Designing a nanobody against a GIY-YIG nuclease domain

The target is a bacterial GIY-YIG nuclease family protein, and the sequence shown may be only one domain of it. GIY-YIG domains are best known as DNA-cutting modules named after a conserved sequence motif. Both the structures and the effects on binding described here are computed by a structure prediction model that assesses the interface; none of them is measured.

Target sequence: MYYLYVLKSLKDGKLYIGSTSDLRRRLSGHNEGKVQSTKTRTPFKLKYYEAYSAEKDTRRREAALKKDGRVPAQLKKRLSESLQ

The binder is a nanobody, a single antibody domain that usually binds through three loops, CDR1, CDR2 and CDR3. Residues are numbered sequentially along each chain, not by an antibody scheme.

Starting nanobody: QVQLQESGGGLEQPGGSLRLSCATSGVIFGILDVGWYRQAPGKQRELVATFYSGGTTYYADFVEGRFTISRDNAKNTVYLQMNGLRPEDTAVYYCHASRMPGVRGFVEDYWGQGTQVTVSS

The two are predicted to dock like this:
């Protein structure tokens, strides 16, 4: 299984979009400061995820969300309603 | 449904210790983390510490090494050992769990009812 995931930084309130084959390990890596791109923004909460059997589908989905620069309105609404 | 039951709160003197417990029950498959938030009167709820399912821990900066989170897998229970208590630690402490409900979707958030911790002079 391959995962597209969306994190919210509890430090800055902004999102991070990534992909991984091991979501639990990757989330721990972010919050341990082991991921260079996010180490200054810890801690993170996982807010949304999608699982795919093919890595290419996951990478395509990740690229689409990053390229648009916007989270779909329904997803953004749900993310804003979660833990404040 | 995930159910969370906290215990161990109470009244303590500055410098004292308390141990909070959070038992998880119900649907425990898919839990990502179990941890503690706190809320003082007039303040927003804030993360104190969390225990990720992979064994990694996180502590907020204000903990300053005074608290330790741990897990007993046989009991599905997470503990917060609170040492060196200060008056500013006075708050309601809530157990919280995050759960993945399936192959996609929003992470579910579950909350206990809270346990009062009061530190007075």
């Amino acid at each position: 299984m391959y995962y597209l995931y969306v994190l919210k930084s509890l430090k800055d309130g902004k999102l991070y979009i990534g992909s991984t084959s091991d979501l639990r390990r990757r989330l721990s890596g972010h919050n341990e400061g082991k991921v260079q791109s996010t180490k200054t923004r810890t801690p993170f909460k996982l807010k949304y995820y999608e699982a795919y059997s093919a890595e290419k589908d996951t990478r395509r989905r990740e690229a689409a969300l990053k390229k648009d620069g916007r989270v779909p309105a329904q997803l953004k609404k749900r993310l804003s309603e979660s833990l404040q | 449904q995930v159910q969370l039951q906290e215990s161990g709160g109470g009244l303590e003197q500055p410098g004292g210790s308390l141990r909070l417990s959070c038992a998880t029950s119900g649907v425990i498959f898919g839990i990502l983390d179990v941890g503690w938030y706190r809320q003082a009167p007039g303040k927003q709820r804030e993360l104190v510490a969390t225990f990720y399912s992979g064994g990694t821990t996180y502590y907020a900066d204000f903990v300053e090494g005074r608290f330790t989170i741990s897990r007993d897998n046989a009991k599905n229970t997470v503990y917060l050992q609170m040492n060196g208590l200060r008056p500013e630690d006075t708050a309601v402490y809530y157990c919280h769990a995050s759960r993945m409900p399936g192959v996609r979707g929003f992470v579910e958030d579950y909350w206990g009812q809270g346990t009062q911790v009061t530190v007075s002079s």

In the starting model, CDR1 and CDR2 sit over a target helix that includes L23, R24, S28, N31 and E32. CDR3 runs along the target strand K45 to A51, pairing backbone to backbone with K47, Y49 and A51. Its F106 reaches a second helix, at L75, R78 and L79, and framework residue L47 packs on L10 and P43. The surface is mixed: greasy patches at L23, L46 and Y49, positive charge at R24 and K45, and an acid at E32. Each round below changes the current lead, and a change is kept only if the calculation favors it.

Round 1. The mutations are I31E in CDR1, T56R in CDR2 and P101Y in CDR3. In the current lead, the backbone of I31 hydrogen-bonds to target R24, T56 hydrogen-bonds to and packs against target E32, and P101 rests on target Y49. Predicted binding is strongly reduced, and the lead stays as it was. The model gives no reliable placement for the variant, so its new contacts can't be described. Charge alone doesn't explain the result, since an acid near R24 and an arginine near E32 both look suitable on paper.

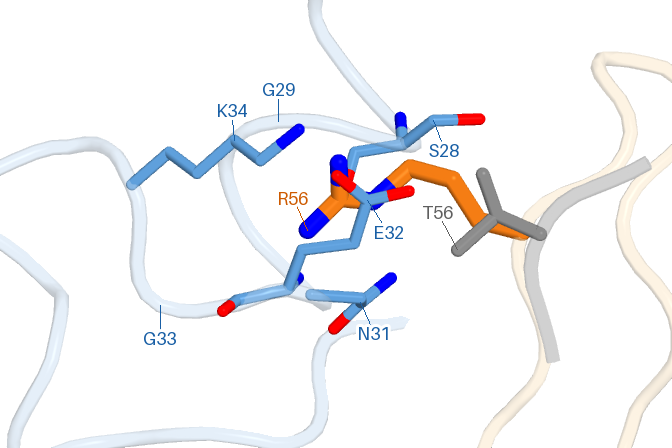
Close-up of T56R, laid onto the earlier design's pose, with the old side chain in gray, the new one in orange and target residues, including S28, N31 and E32, in blue. Each close-up shows one of several predicted models, with close polar atoms joined by dashes; the text counts only contacts that most of the models share.

Round 2. Here T56S is combined with two CDR3 mutations, M100K and R104Y. T56 contacts target E32 as before, M100 packs among target L23, L46 and Y49, and R104 lies against target E50. The calculation strongly disfavors the trio, and none of it is kept. Again the variant has no dependable pose. One likely contributor is M100K, which brings a positive charge to a largely hydrophobic spot, but the three effects can't be separated.

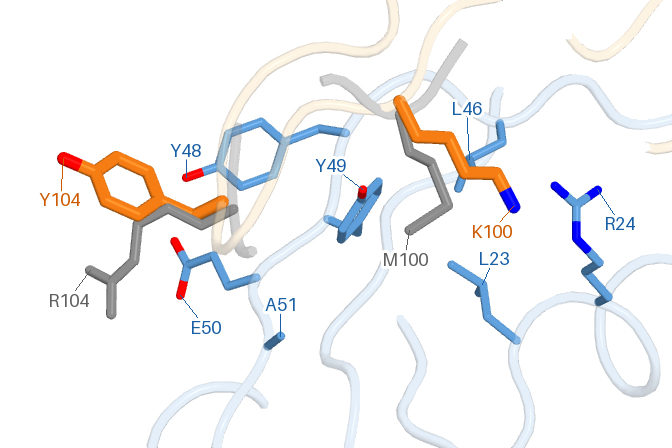
Close-up of M100K and R104Y, with target residues including L23, L46, Y49 and E50.

Round 3. V103W is tested alone. V103 is in CDR3, and its backbone pairs with the backbone of target A51. Predicted binding is unchanged, so the valine remains. W103 keeps the same backbone pairing and shows no new side-chain contact, which may be why the much larger ring brings no gain.

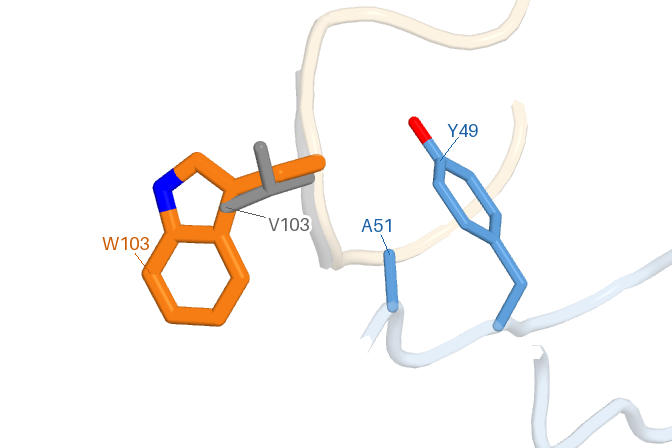
Close-up of V103W, with target residues Y49 and A51.

Round 4. The mutation is V34T, in CDR1, at a residue with no steady contact to the target. The calculation sees no real difference, and V34 stays. T34 doesn't touch the target either, although T56 now packs on target S28. A position this far from the interface probably has little direct influence on binding.

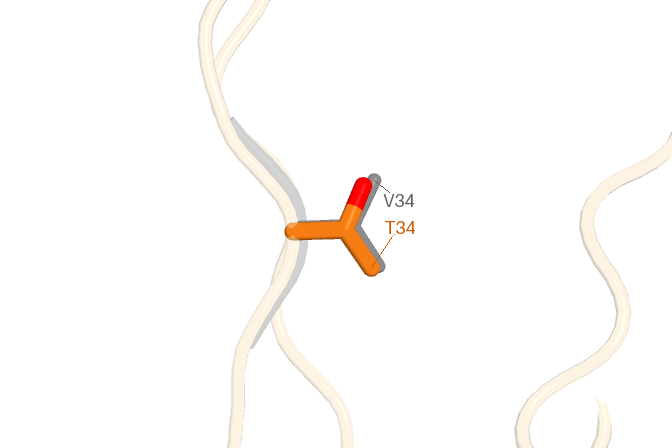
Close-up of V34T, where no target residue is close enough to be drawn.

Round 5. Y58F removes a single hydroxyl group from a CDR2 tyrosine that packs on target P43. Predicted binding holds level, and the lead keeps its tyrosine. F58 packs on P43 just as Y58 did, which suggests that the ring matters here more than the hydroxyl.

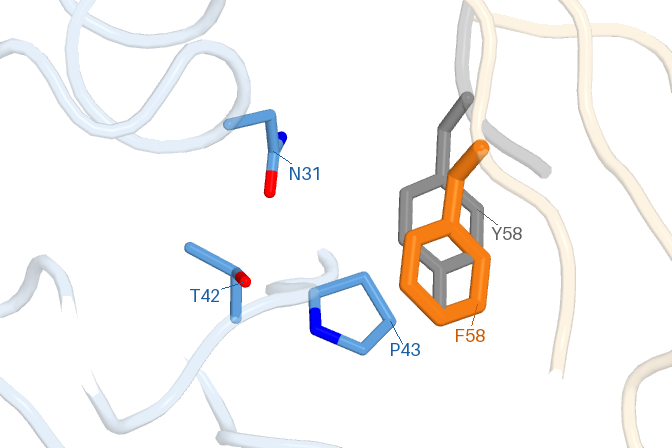
Close-up of Y58F, with target residues N31, T42 and P43.

Round 6. I31D returns to the CDR1 residue whose backbone hydrogen-bonds to target R24, this time with no other change. The outcome is neutral, and I31 is retained. D31 forms a salt bridge with R24, as opposite charges allow. Elsewhere, S53 loses its hydrogen bond to R24, S98 loses its own to K45, and V107 no longer packs on Y49. The new salt bridge may simply be offset by these losses.

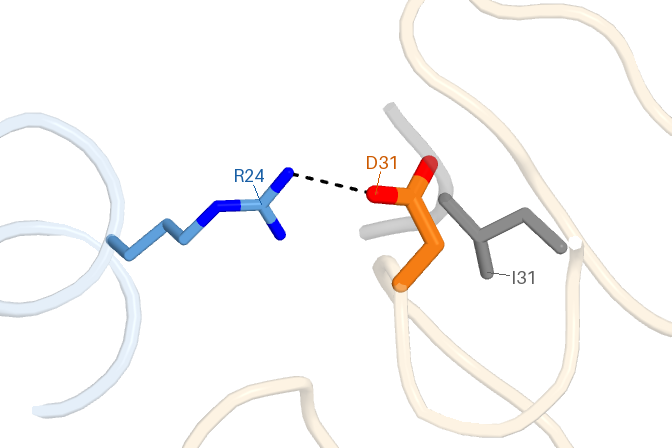
Close-up of I31D, with target residue R24.

Round 7. Two mutations come together, L32F in CDR1 and Y52L in CDR2. L32 packs on target R24 and L46, while Y52 both hydrogen-bonds to and packs on target N31. Predicted binding is reduced, and both original residues stay. The variant isn't placed reliably. Leucine has no side-chain group able to hydrogen-bond with N31, so Y52L may account for part of the loss, though L32F could be equally responsible.

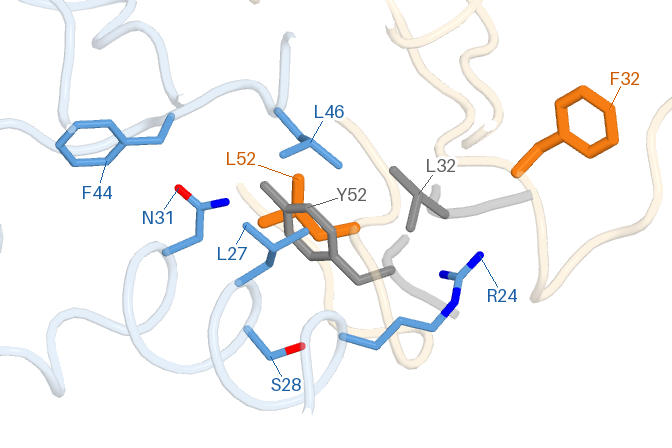
Close-up of Y52L and L32F, with target residues including R24, N31 and L46.

Round 8. This round joins D33E in CDR1, G54S in CDR2 and V103L in CDR3. D33 only grazes target K45, G54 has no steady contact, and V103 pairs through its backbone with target A51. The calculation favors the combination, and all three mutations enter the current lead. E33 still just grazes K45, S54 hydrogen-bonds to target S28, and L103 keeps the backbone pairing while adding packing on A51. Y52 also gains packing on S28, whereas S98 loses its hydrogen bond to K45. The added contacts are a plausible reason for the gain, but the credit is shared among the three.

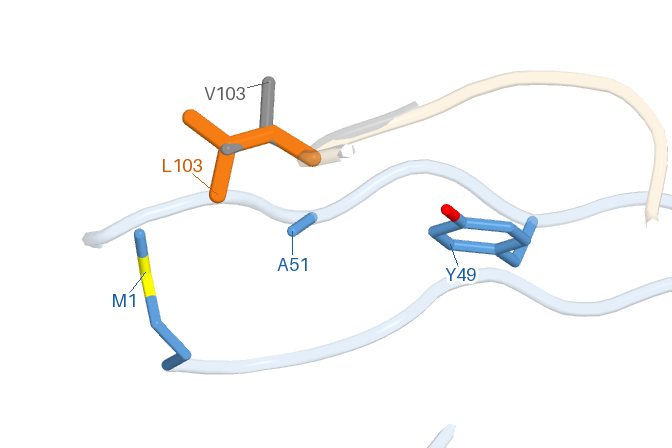
Close-up of V103L, with target residues M1, Y49 and A51.

Round 9. Three neighboring CDR3 positions change: P101I, G102L and G105V. All three originals meet target Y49, P101 by packing, G102 through a backbone hydrogen bond and G105 through backbone pairing. Predicted binding falls sharply, and the lead is untouched. No trustworthy pose is available. Two of the mutations put bulky side chains where glycine has none, which may disturb this closely fitted stretch.

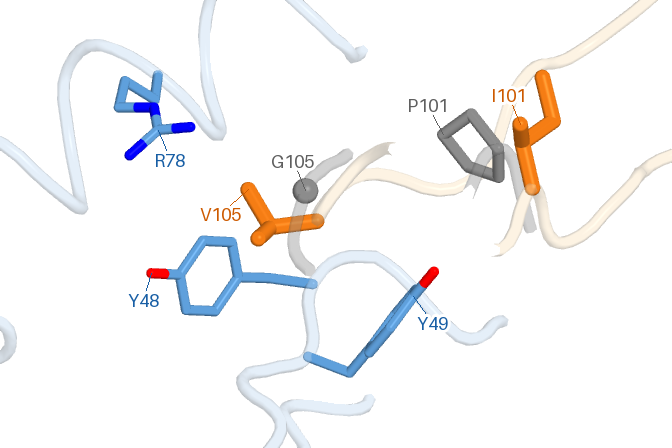
Close-up of G105V and P101I, with target residues Y48, Y49 and R78.

Round 10. M100Y and D109Y both place a tyrosine in CDR3. M100 packs on target L23 and Y49, and D109 forms a salt bridge with target K45. The pair is strongly disfavored by the calculation, and neither mutation is kept. Yet the contacts look richer: Y100 touches target Y3, L23 and Y49, while Y109 packs on K45 and L83 and its side chain hydrogen-bonds to the backbone of L46. H96 and S98 also gain contacts with K45. Nothing in this list explains the drop.

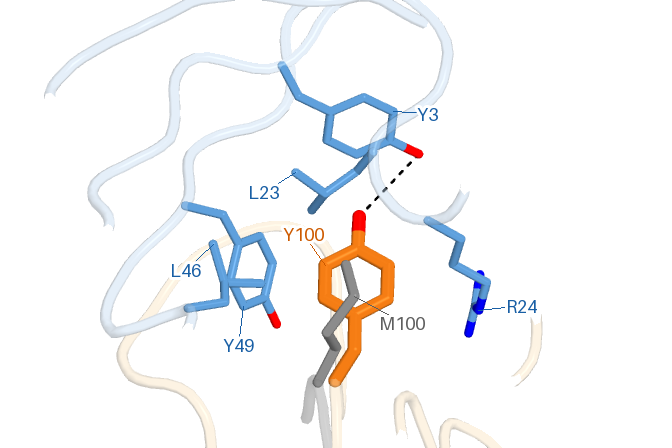
Close-up of M100Y, with target residues including Y3, L23, L46 and Y49.

Round 11. Two tryptophans are introduced into CDR3 by R104W and F106W. R104 packs on target E50, and F106 packs on target Y48, R78 and L79. Predicted binding is reduced, and both changes are dropped. W104 still rests on E50, and W106 keeps its partners and adds L75. The contacts therefore don't account for the loss, and the two mutations can't be told apart.

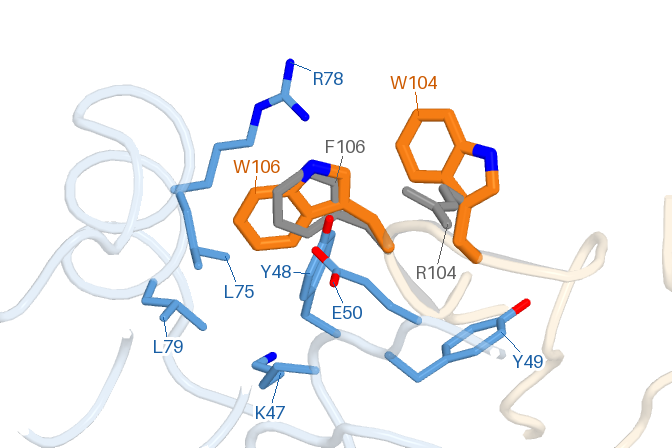
Close-up of F106W and R104W, with target residues including Y48, E50, L75, R78 and L79.

Round 12. G102T is tried alone. The backbone of G102 hydrogen-bonds to target Y49. The calculation disfavors the change, and glycine stays. T102 preserves that backbone hydrogen bond, but the neighboring P101 no longer packs on Y49. A likely reason is that even a modest side chain takes up room that glycine leaves free.

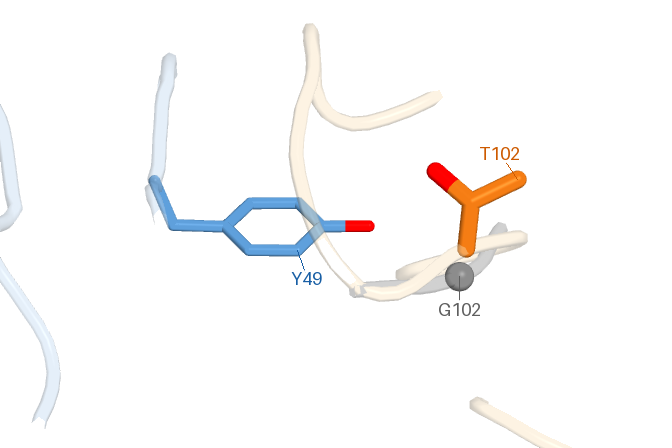
Close-up of G102T, with target residue Y49.

Round 13. L32Y in CDR1 is paired with G102Y in CDR3. L32 packs on target R24 and L46, and G102 makes its backbone hydrogen bond to target Y49. Predicted binding is strongly reduced, and the lead doesn't change. The model can't place the variant with confidence. Added bulk at G102 is again a reasonable suspect, but the share due to L32Y remains unknown.

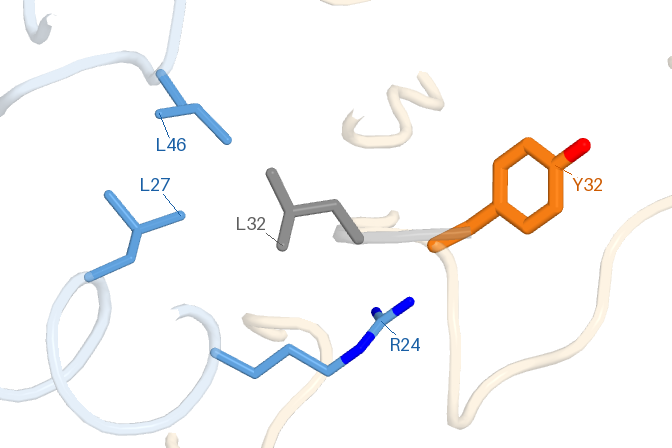
Close-up of L32Y, laid onto the earlier design's pose, with target residues R24, L27 and L46.

Round 14. D109Y, seen in round 10 beside M100Y, is now tested by itself. D109 holds a salt bridge with target K45. Predicted binding is improved, and Y109 joins the current lead. The salt bridge gives way to packing on K45 and L83 and a side-chain hydrogen bond to the backbone of L46, while S98 regains its hydrogen bond to K45. Tyrosine's larger side chain, able both to pack and to hydrogen-bond, probably helps. The comparison also points to M100Y as the damaging half of round 10.

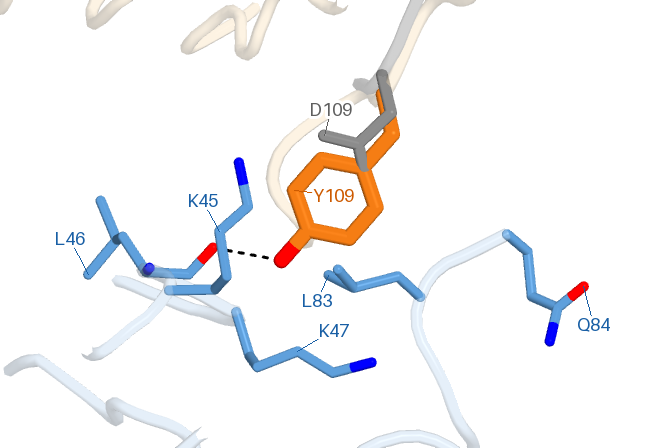
Close-up of D109Y, with target residues including K45, L46 and L83.

Round 15. T56A in CDR2 and S98G in CDR3 both trim a side chain. T56 hydrogen-bonds to target S28 and E32 and packs on E32, and S98 hydrogen-bonds to target K45. The calculation favors the pair, and both mutations are carried forward. A56 keeps only its packing on E32, and G98 has no steady contact. L32 also stops packing on R24, and V107 on K47. With fewer contacts and a better prediction, the contact list offers no explanation, and the credit can't be divided.

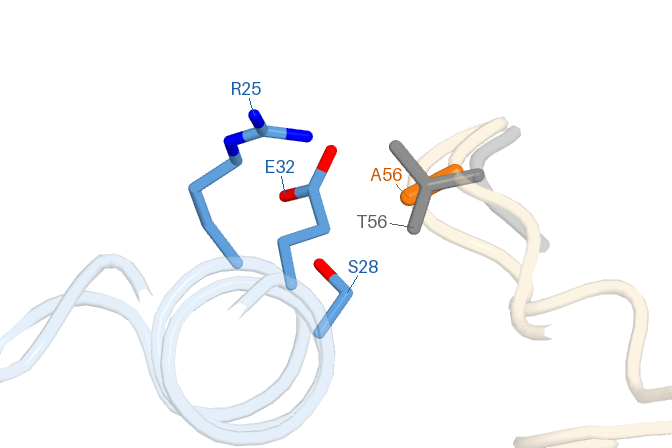
Close-up of T56A, with target residues R25, S28 and E32.

Round 16. The mutations are S53T and A56S in CDR2, and Y109D in CDR3, which restores the starting residue. S53 hydrogen-bonds to and packs on target R24, A56 packs on target E32, and Y109 packs on target K45 and hydrogen-bonds to the backbone of L46. Predicted binding is reduced, and the lead is kept. T53 holds its hydrogen bond but loses the packing, S56 gains hydrogen bonds to S28 and E32, and D109 recovers its salt bridge with K45. V107 gains packing on K47 as F106 loses it. Losing the tyrosine is a likely contributor, in line with round 14, though the other two changes may matter too.

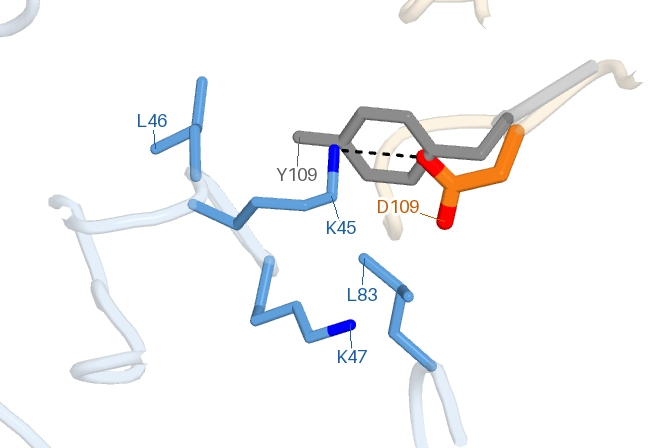
Close-up of Y109D, with target residues K45, L46, K47 and L83.

Round 17. L32V in CDR1 is combined with M100F and G102M in CDR3. L32 packs on target L27 and L46, M100 packs on L23 and Y49, and the backbone of G102 hydrogen-bonds to Y49. The calculation strongly disfavors the set, and the lead stands. V32 only grazes R24, while F100 adds L46 to its partners and M102 keeps the backbone hydrogen bond. P101 and V107 each gain a contact, but Y58, L103 and F106 each lose one. Valine is shorter than leucine, so lost hydrophobic packing at position 32 may be part of the cause.

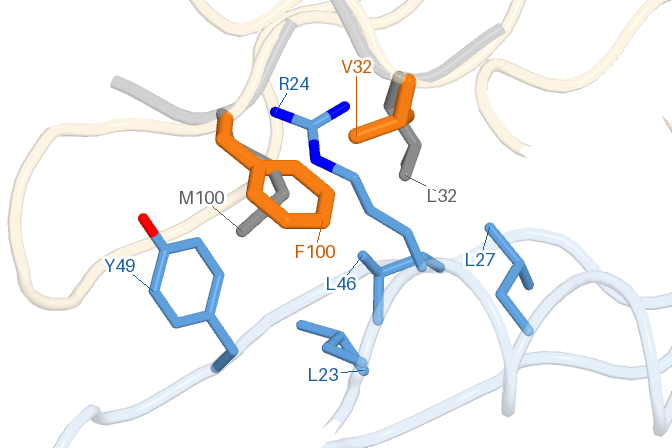
Close-up of M100F and L32V, with target residues including L23, L27, L46 and Y49.

The best design overall is therefore the lead from round 15, which carries D33E, G54S, T56A, S98G, V103L and D109Y. Its predicted binding is far better than that of the starting nanobody.

Final nanobody: QVQLQESGGGLEQPGGSLRLSCATSGVIFGILEVGWYRQAPGKQRELVATFYSSGATYYADFVEGRFTISRDNAKNTVYLQMNGLRPEDTAVYYCHAGRMPGLRGFVEYYWGQGTQVTVSS

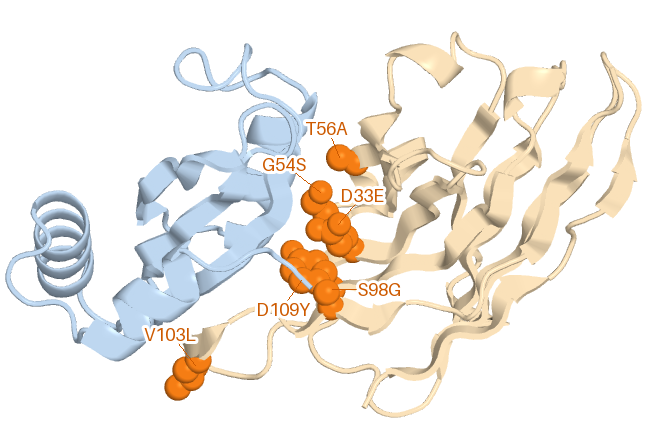
The whole final complex, with the target in pale blue, the binder in pale orange and the side chains that differ from the start as orange spheres.

What this target wants from a binder

The predictions favor a CDR3 that lies along the target's K45 to A51 strand and keeps its backbone pairing. Glycine suits position 102: threonine alone is disfavored, and larger residues fail in combinations. Position 105 probably wants glycine too, on thinner evidence. Methionine is the best residue tried at 100, beside L23 and Y49; tyrosine appears harmful, and lysine and phenylalanine appear only in losing combinations. Tyrosine is favored at 109, where it packs on K45 and hydrogen-bonds to the L46 backbone. At 103, leucine arrives in a winning set, while tryptophan alone changes nothing.

Over the helix, a leucine at 32 meets L27 and L46, and every replacement tried there belongs to a losing combination. Y52, which reaches N31, also looks worth keeping. Small polar serines at 53 and 54 hydrogen-bond to R24 and S28, and alanine at 56 is acceptable beside E32. In the final model, E33 forms a salt bridge with K45, so an acid fits there. Positions 31, 34 and 58 each tolerate the single change tested alone.

The main things to avoid are side chains in place of G102 and the assumption that more contacts mean better binding. Rounds 10 and 15 both contradict that assumption, at least as far as the calculation can tell.